# Designing a minibinder for an archaeal SUI1 homolog

The target is the protein translation factor SUI1 homolog from Archaea.

Target sequence: MTEIDSLTGLPKELGIGESITKESQRITVRTVKRRYGKLTTLIQGFDKEVNIKDISKKLKSALACGGTVKDSIIELQGNHVEKVKEELIKYGFPKDSISTQR

Starting minibinder: SSPEEDREMKAIARSFVSNVLKMSKKEAVRSLRAMLRFIRRKYSSVEGRLKAVEMLLRAMAEFADDDDPLAQILHDILMDEKERLERELAAQ

All structures and outcomes here are computed rather than measured, so read every effect on binding as a prediction.

## The helices facing target A64 to T68

What happens with L57M/M60F, a pair of substitutions in the binder's helix 3?

Prediction: The pair is expected to hurt badly. In the starting design, binder L57 rests against target A64 and C65, while binder M60 has no steady contact with the target. The candidate can no longer be placed on the target with confidence. Either substitution could be responsible, and the starting sequence remains the working design.

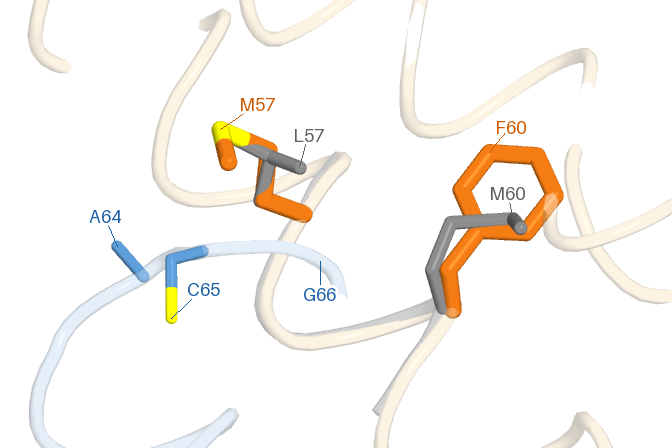
L57M/M60F is overlaid on the earlier pose near target A64, C65 and G66, with old side chains in gray, new ones in orange and target residues in blue. Dashes in these pictures mark polar contacts in a single prediction; the discussion ignores those that don't recur across predictions.

How does Q72F, in the binder's helix 4, fare?

Prediction: It outperforms the starting design in silico. The glutamine only grazes target T68, and the phenylalanine has no consistent partner on the target, so the contacts do not explain the gain. Q72F joins the working design.

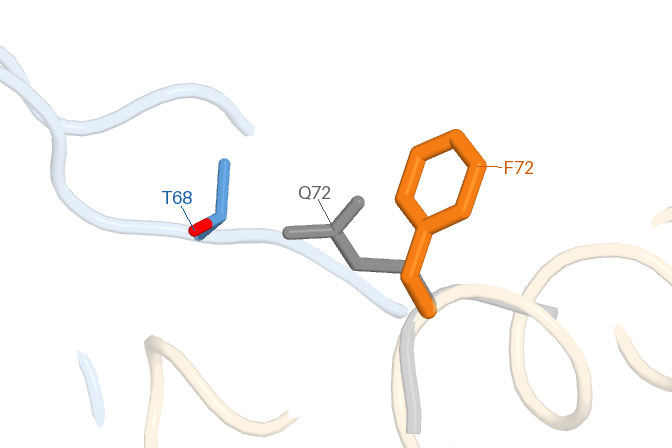
Q72F is shown beside target T68.

What does H75F do, a turn further along helix 4?

Prediction: The modelled interface is about as good as before. Binder H75 lies against target G66, and phenylalanine extends that contact to C65. Elsewhere, binder F72 settles against target T68, but binder D66 loses its hydrogen bond to target S56. These gains and losses may offset each other, and the substitution is not kept.

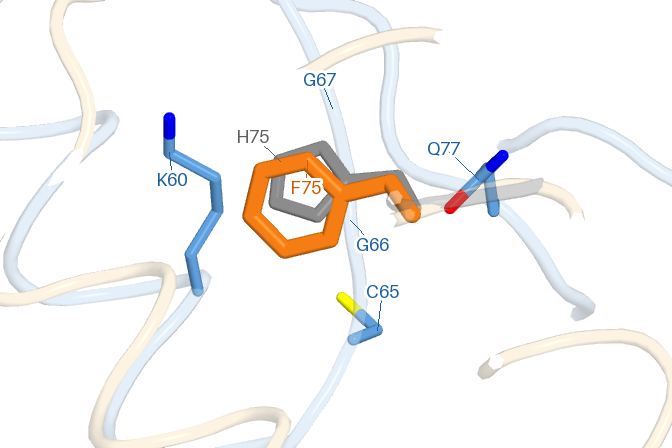
H75F is shown with target K60, C65, G66, G67 and Q77.

What about L57W, which puts a tryptophan in helix 3?

Prediction: This candidate is expected to be a much weaker binder. Leucine fits against target A64 and C65, whereas tryptophan leaves no reliable binding mode. Those target loop residues have small side chains, so the binder probably sits close to their backbone, with little room for an indole ring. Leucine stays.

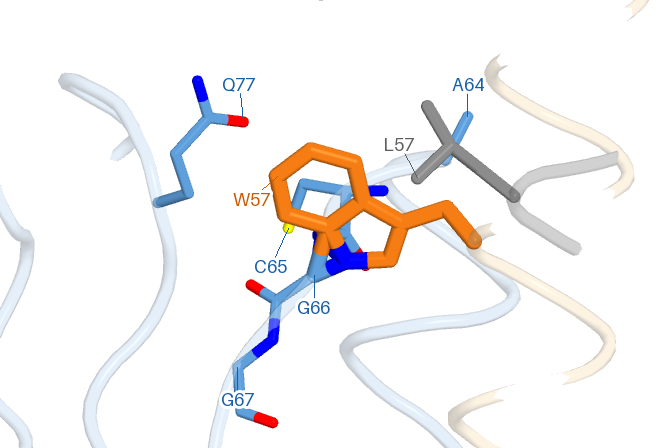
L57W is shown with target A64 to G67 and Q77.

How does H75L, an aliphatic replacement for the helix 4 histidine, compare?

Prediction: It is superior by the score and is carried forward. Leucine touches target G66 just as histidine does, while hydrogen bonds disappear between the backbone of binder E62 and target K57, and between binder D66 and target S56. The contacts alone do not account for the improvement, though a nonpolar side chain of this shape may sit more comfortably against the glycine.

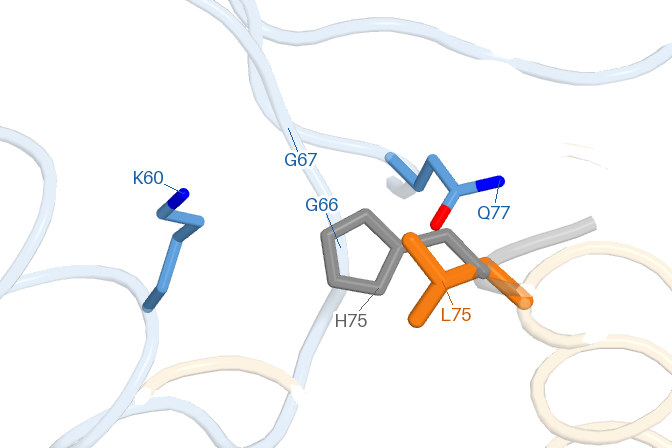
H75L is shown with target K60, G66, G67 and Q77.

## The binder's loop and its flanking helices

What follows from D66L, in the loop between binder helices 3 and 4?

Prediction: The modelled interface deteriorates sharply. In the working design, which now carries Q72F/H75L, binder D66 forms a salt bridge with target K60. Leucine is roughly similar in shape but has no charge to offer the lysine, and the candidate has no convincing placement. The charge pair likely helps to position the loop, and D66 is retained.

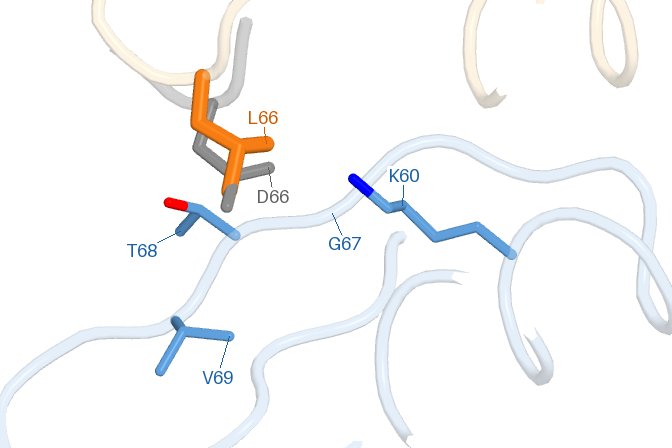
D66L is overlaid on the earlier pose near target K60, G67, T68 and V69.

What is the effect of E54V/D76T, which removes an acidic residue from each of those helices?

Prediction: The candidate underperforms by a wide margin in silico and is dropped. Before the change, binder E54 leans on target A64 and binder D76 hydrogen-bonds to target Q77. Afterwards the arrangement of the complex is uncertain. Valine and threonine both branch close to the backbone, which helices tend to disfavor, but their effects cannot be separated here.

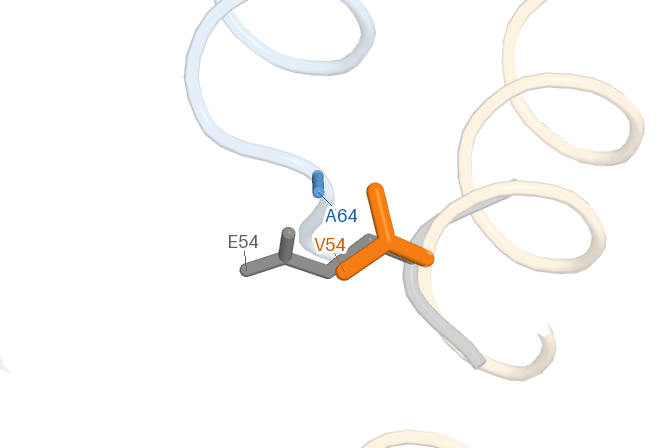
E54V is shown beside target A64.

How does the binder respond to A61K in helix 3?

Prediction: The substitution is expected to hurt a great deal. Binder A61 tucks its methyl group against target K60, and with lysine there the model finds no dependable fit. A long, positive side chain could both crowd this spot and repel the target's lysine. The working design keeps alanine.

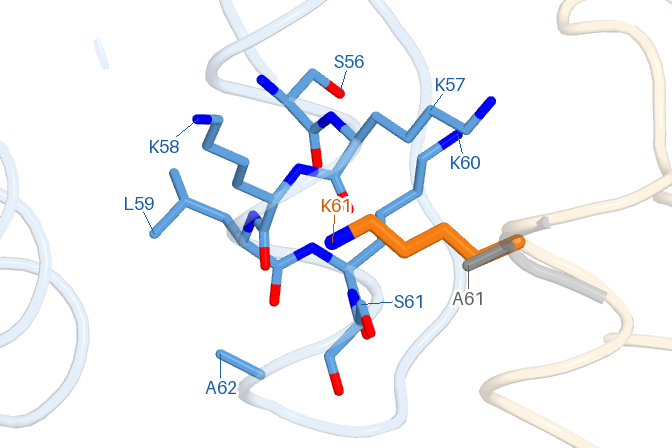
A61K is overlaid on the earlier pose beside target S56 to A62.

What comes of combining R58E in helix 3 with D80A in helix 4?

Prediction: R58E/D80A is far inferior by the score. Binder R58 hydrogen-bonds to the backbone of target S61 and lies along S61 and A64, while binder D80 makes a salt bridge with target K38. Glutamate cannot donate arginine's hydrogen bond, and alanine cannot pair with a lysine. Either loss might explain why no well-defined complex emerges, and neither substitution is kept.

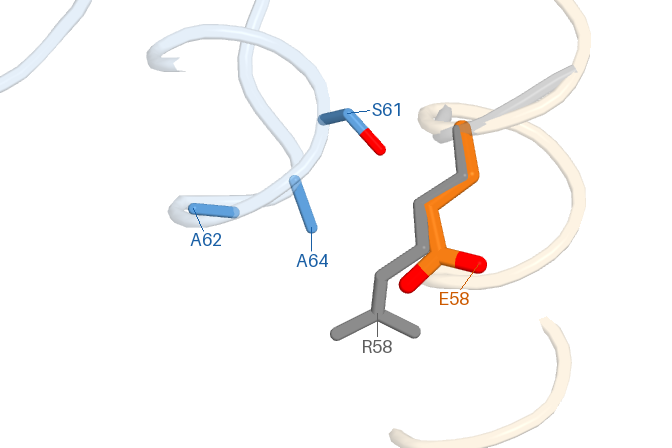
R58E is overlaid on the earlier pose near target S61, A62 and A64.

Where does L57Y leave the binder?

Prediction: It is expected to be a far weaker binder, so the working design is unchanged. Leucine's contact with target A64 and C65 gives way to an uncertain pose. Tyrosine is smaller than tryptophan, but its rigid ring may still be the wrong shape for this site.

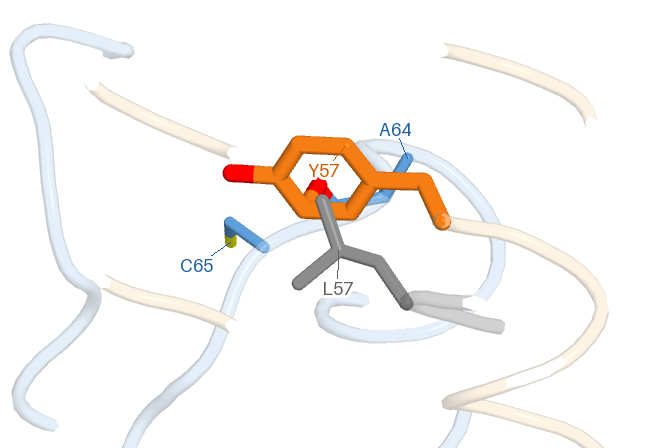
L57Y is shown with target A64 and C65.

## Around target Q77, K57 and K60

What happens when M79W places a tryptophan in helix 4?

Prediction: The modelled interface improves. Methionine covers target C65 and Q77, and tryptophan keeps both while reaching G78. The backbone of binder L75 gains a hydrogen bond to target Q77, although binder D76 loses its own bond to that residue and binder E83 loses its salt bridge with target K38. The broad ring plausibly buries enough extra surface to outweigh those losses. M79W enters the working design.

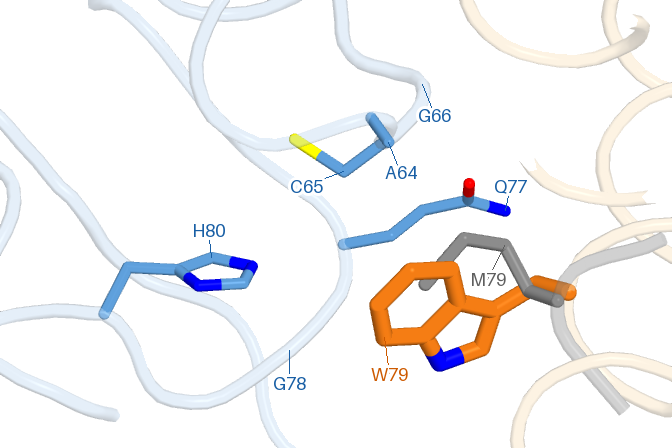
M79W is shown with target A64, C65, G66, Q77, G78 and H80.

How does E62G, in helix 3, turn out?

Prediction: It underperforms severely in silico and is set aside. Binder E62 only brushes target K57, yet the glycine version cannot be docked with any certainty. So slight a contact does not explain the result. One possibility is that glycine's flexibility destabilizes the helix that presents binder L57, R58 and A61.

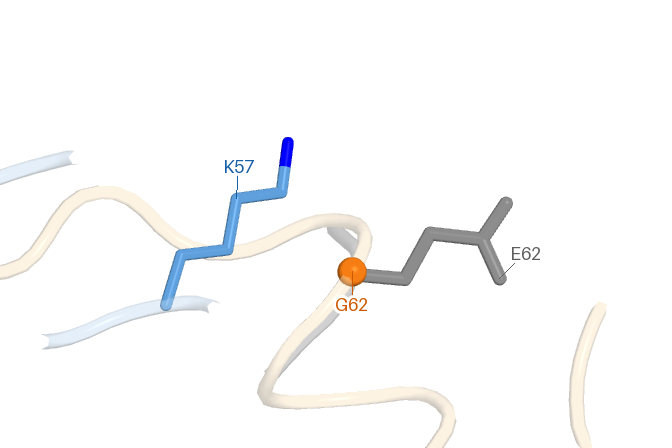
E62G is shown beside target K57.

What does W79L do to the working design?

Prediction: Leucine here is expected to hurt substantially. Binder W79 spans target C65, Q77 and G78, and its replacement leaves no trustworthy pose. Since the longer methionine does support a complex in earlier designs, this position may need reach as well as hydrophobicity. Tryptophan stays.

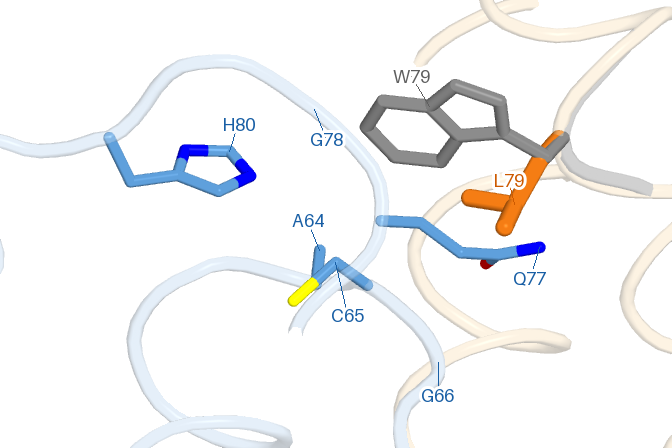
W79L is overlaid on the earlier pose near target C65, Q77, G78 and H80.

What about A61M/L75F, with a substitution on each of helices 3 and 4?

Prediction: The modelled interface deteriorates greatly, and the pair is discarded. In the working design, binder A61 meets target K60, while binder L75 touches target G66 and bonds to Q77 through its backbone. The candidate has no clear binding mode. Phenylalanine at binder position 75 is tolerated in the earlier H75F candidate, which casts suspicion on crowding by methionine, but A61M is never tested alone.

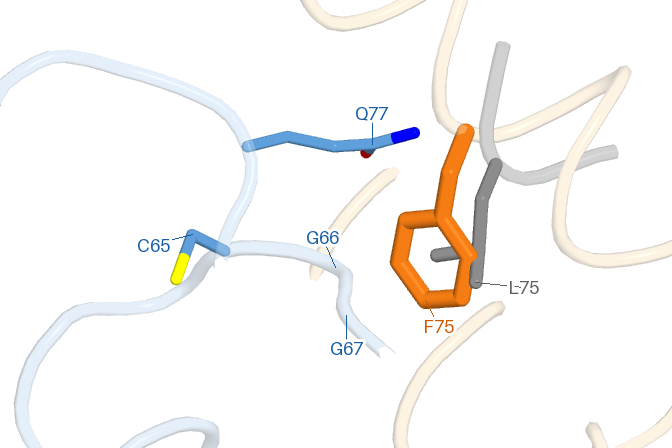
L75F is shown with target C65, G66, G67 and Q77.

How does a small polar side chain, W79S, perform?

Prediction: This candidate is much inferior by the score and is not adopted. Tryptophan's contacts with target C65, Q77 and G78 are replaced by an unresolved placement. Serine is presumably too short to cover that surface, in keeping with the idea that reach matters here.

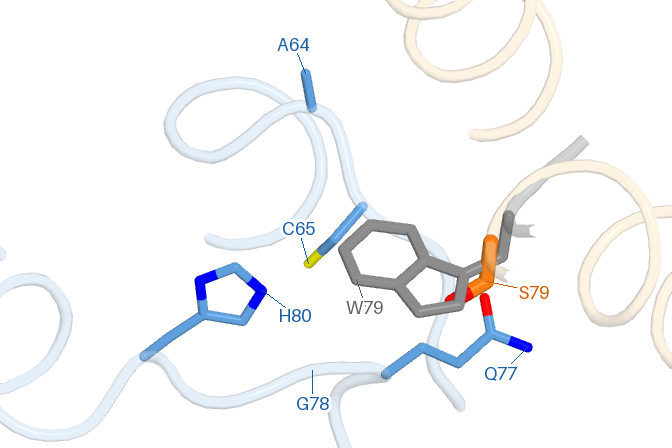
W79S is shown with target A64, C65, Q77, G78 and H80.

## Along the target's C65 loop

What results from F72Q/L75Y, which restores the binder's original glutamine and adds a tyrosine?

Prediction: The candidate is expected to be a much stronger binder and becomes the working design. Where binder F72 only skims target T68, Q72 hydrogen-bonds to the backbone of target G67. Binder Y75 keeps leucine's contact with target G66 and the backbone bond to Q77, and also lies against C65.

The changes spread along the interface. Binder A61 now meets target S61, the backbone of binder E62 bonds to target K57 again, and binder D66 recovers its hydrogen bond to target S56. This suggests that the whole binder seats more snugly, though neither substitution can be credited alone. Given the earlier gain from Q72F, the preferred residue at binder position 72 may depend on its neighbors.

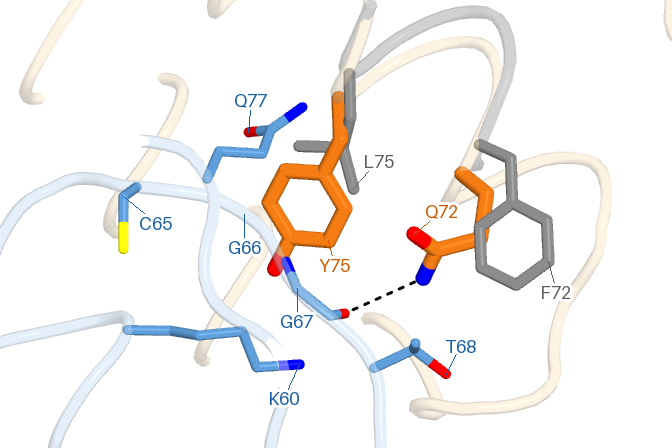
F72Q/L75Y is shown with target K60, C65 to T68 and Q77.

What does L57V, a smaller branched side chain in helix 3, do?

Prediction: It underperforms the working design in silico. Valine still touches target A64 and C65, but binder R58 loses contact with A64 and binder Y75 with C65. The shorter side chain seems to preserve the binding mode while loosening the packing around it. Leucine is kept.

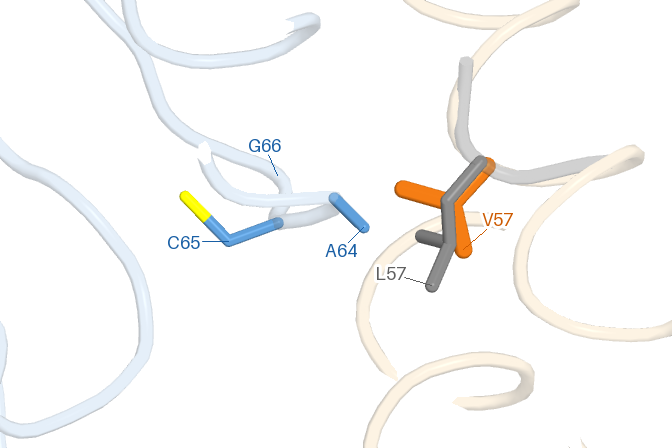
L57V is shown with target A64, C65 and G66.

How does a charged residue fare at the same binder position, with L57K?

Prediction: Lysine is expected to hurt heavily and is not carried forward. In place of leucine's fit against target A64 and C65, there is no credible bound arrangement. Burying a charge against this largely nonpolar patch is probably costly.

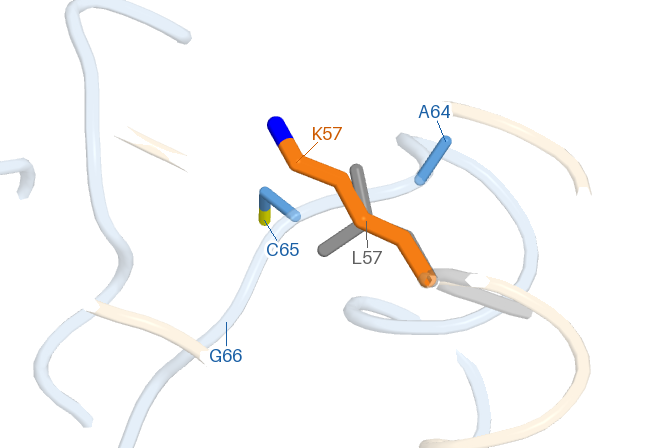
L57K is shown with target A64, C65 and G66.

## The interface as a whole

The best design overall is the one produced by F72Q/L75Y. Because position 72 is back to glutamine, it differs from the start only by H75Y/M79W. It far outperforms the starting design in silico, and its interface is predicted with confidence.

Final minibinder: SSPEEDREMKAIARSFVSNVLKMSKKEAVRSLRAMLRFIRRKYSSVEGRLKAVEMLLRAMAEFADDDDPLAQILYDILWDEKERLERELAAQ

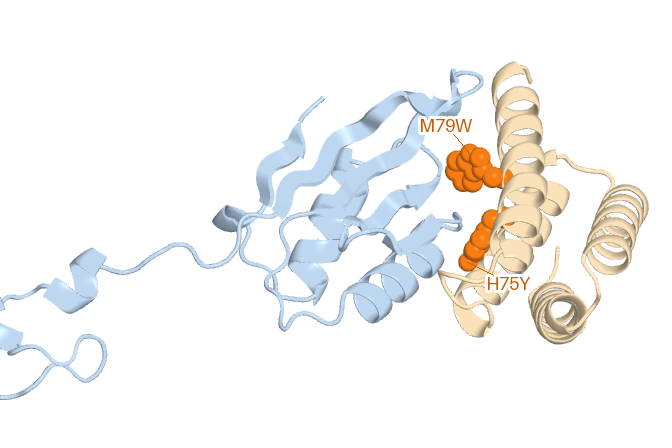
The final complex is shown with the target in pale blue, the binder in pale orange and the H75Y/M79W side chains as orange spheres.

The predictions favor a binder that surrounds the target's A64, C65 and G66 loop with well-fitted, mostly nonpolar side chains. On helix 4, that means large aromatics: tryptophan at position 79 to span target C65, Q77 and G78, and tyrosine at 75, together with a glutamine at 72 that bonds to the backbone of target G67. Helix 3 appears to have less room, favoring leucine at 57 and alanine at 61.

Around this center, the models favor keeping the polar contacts. The clearest case is binder D66, whose carboxylate pairs with target K60. Binder R58 and K82 bond to the target's backbone, binder D76 and D80 engage target Q77 and K38 respectively, and binder E54 rests on target A64, though no candidate isolates their contributions.

The predictions argue against aromatic, charged or shorter replacements for binder L57, lysine at 61, glycine at 62, a nonpolar replacement for D66, and leucine or serine at 79. In these models, the target rewards added bulk on helix 4 as long as helix 3 keeps its close fit and the binder's loop keeps its negative charge.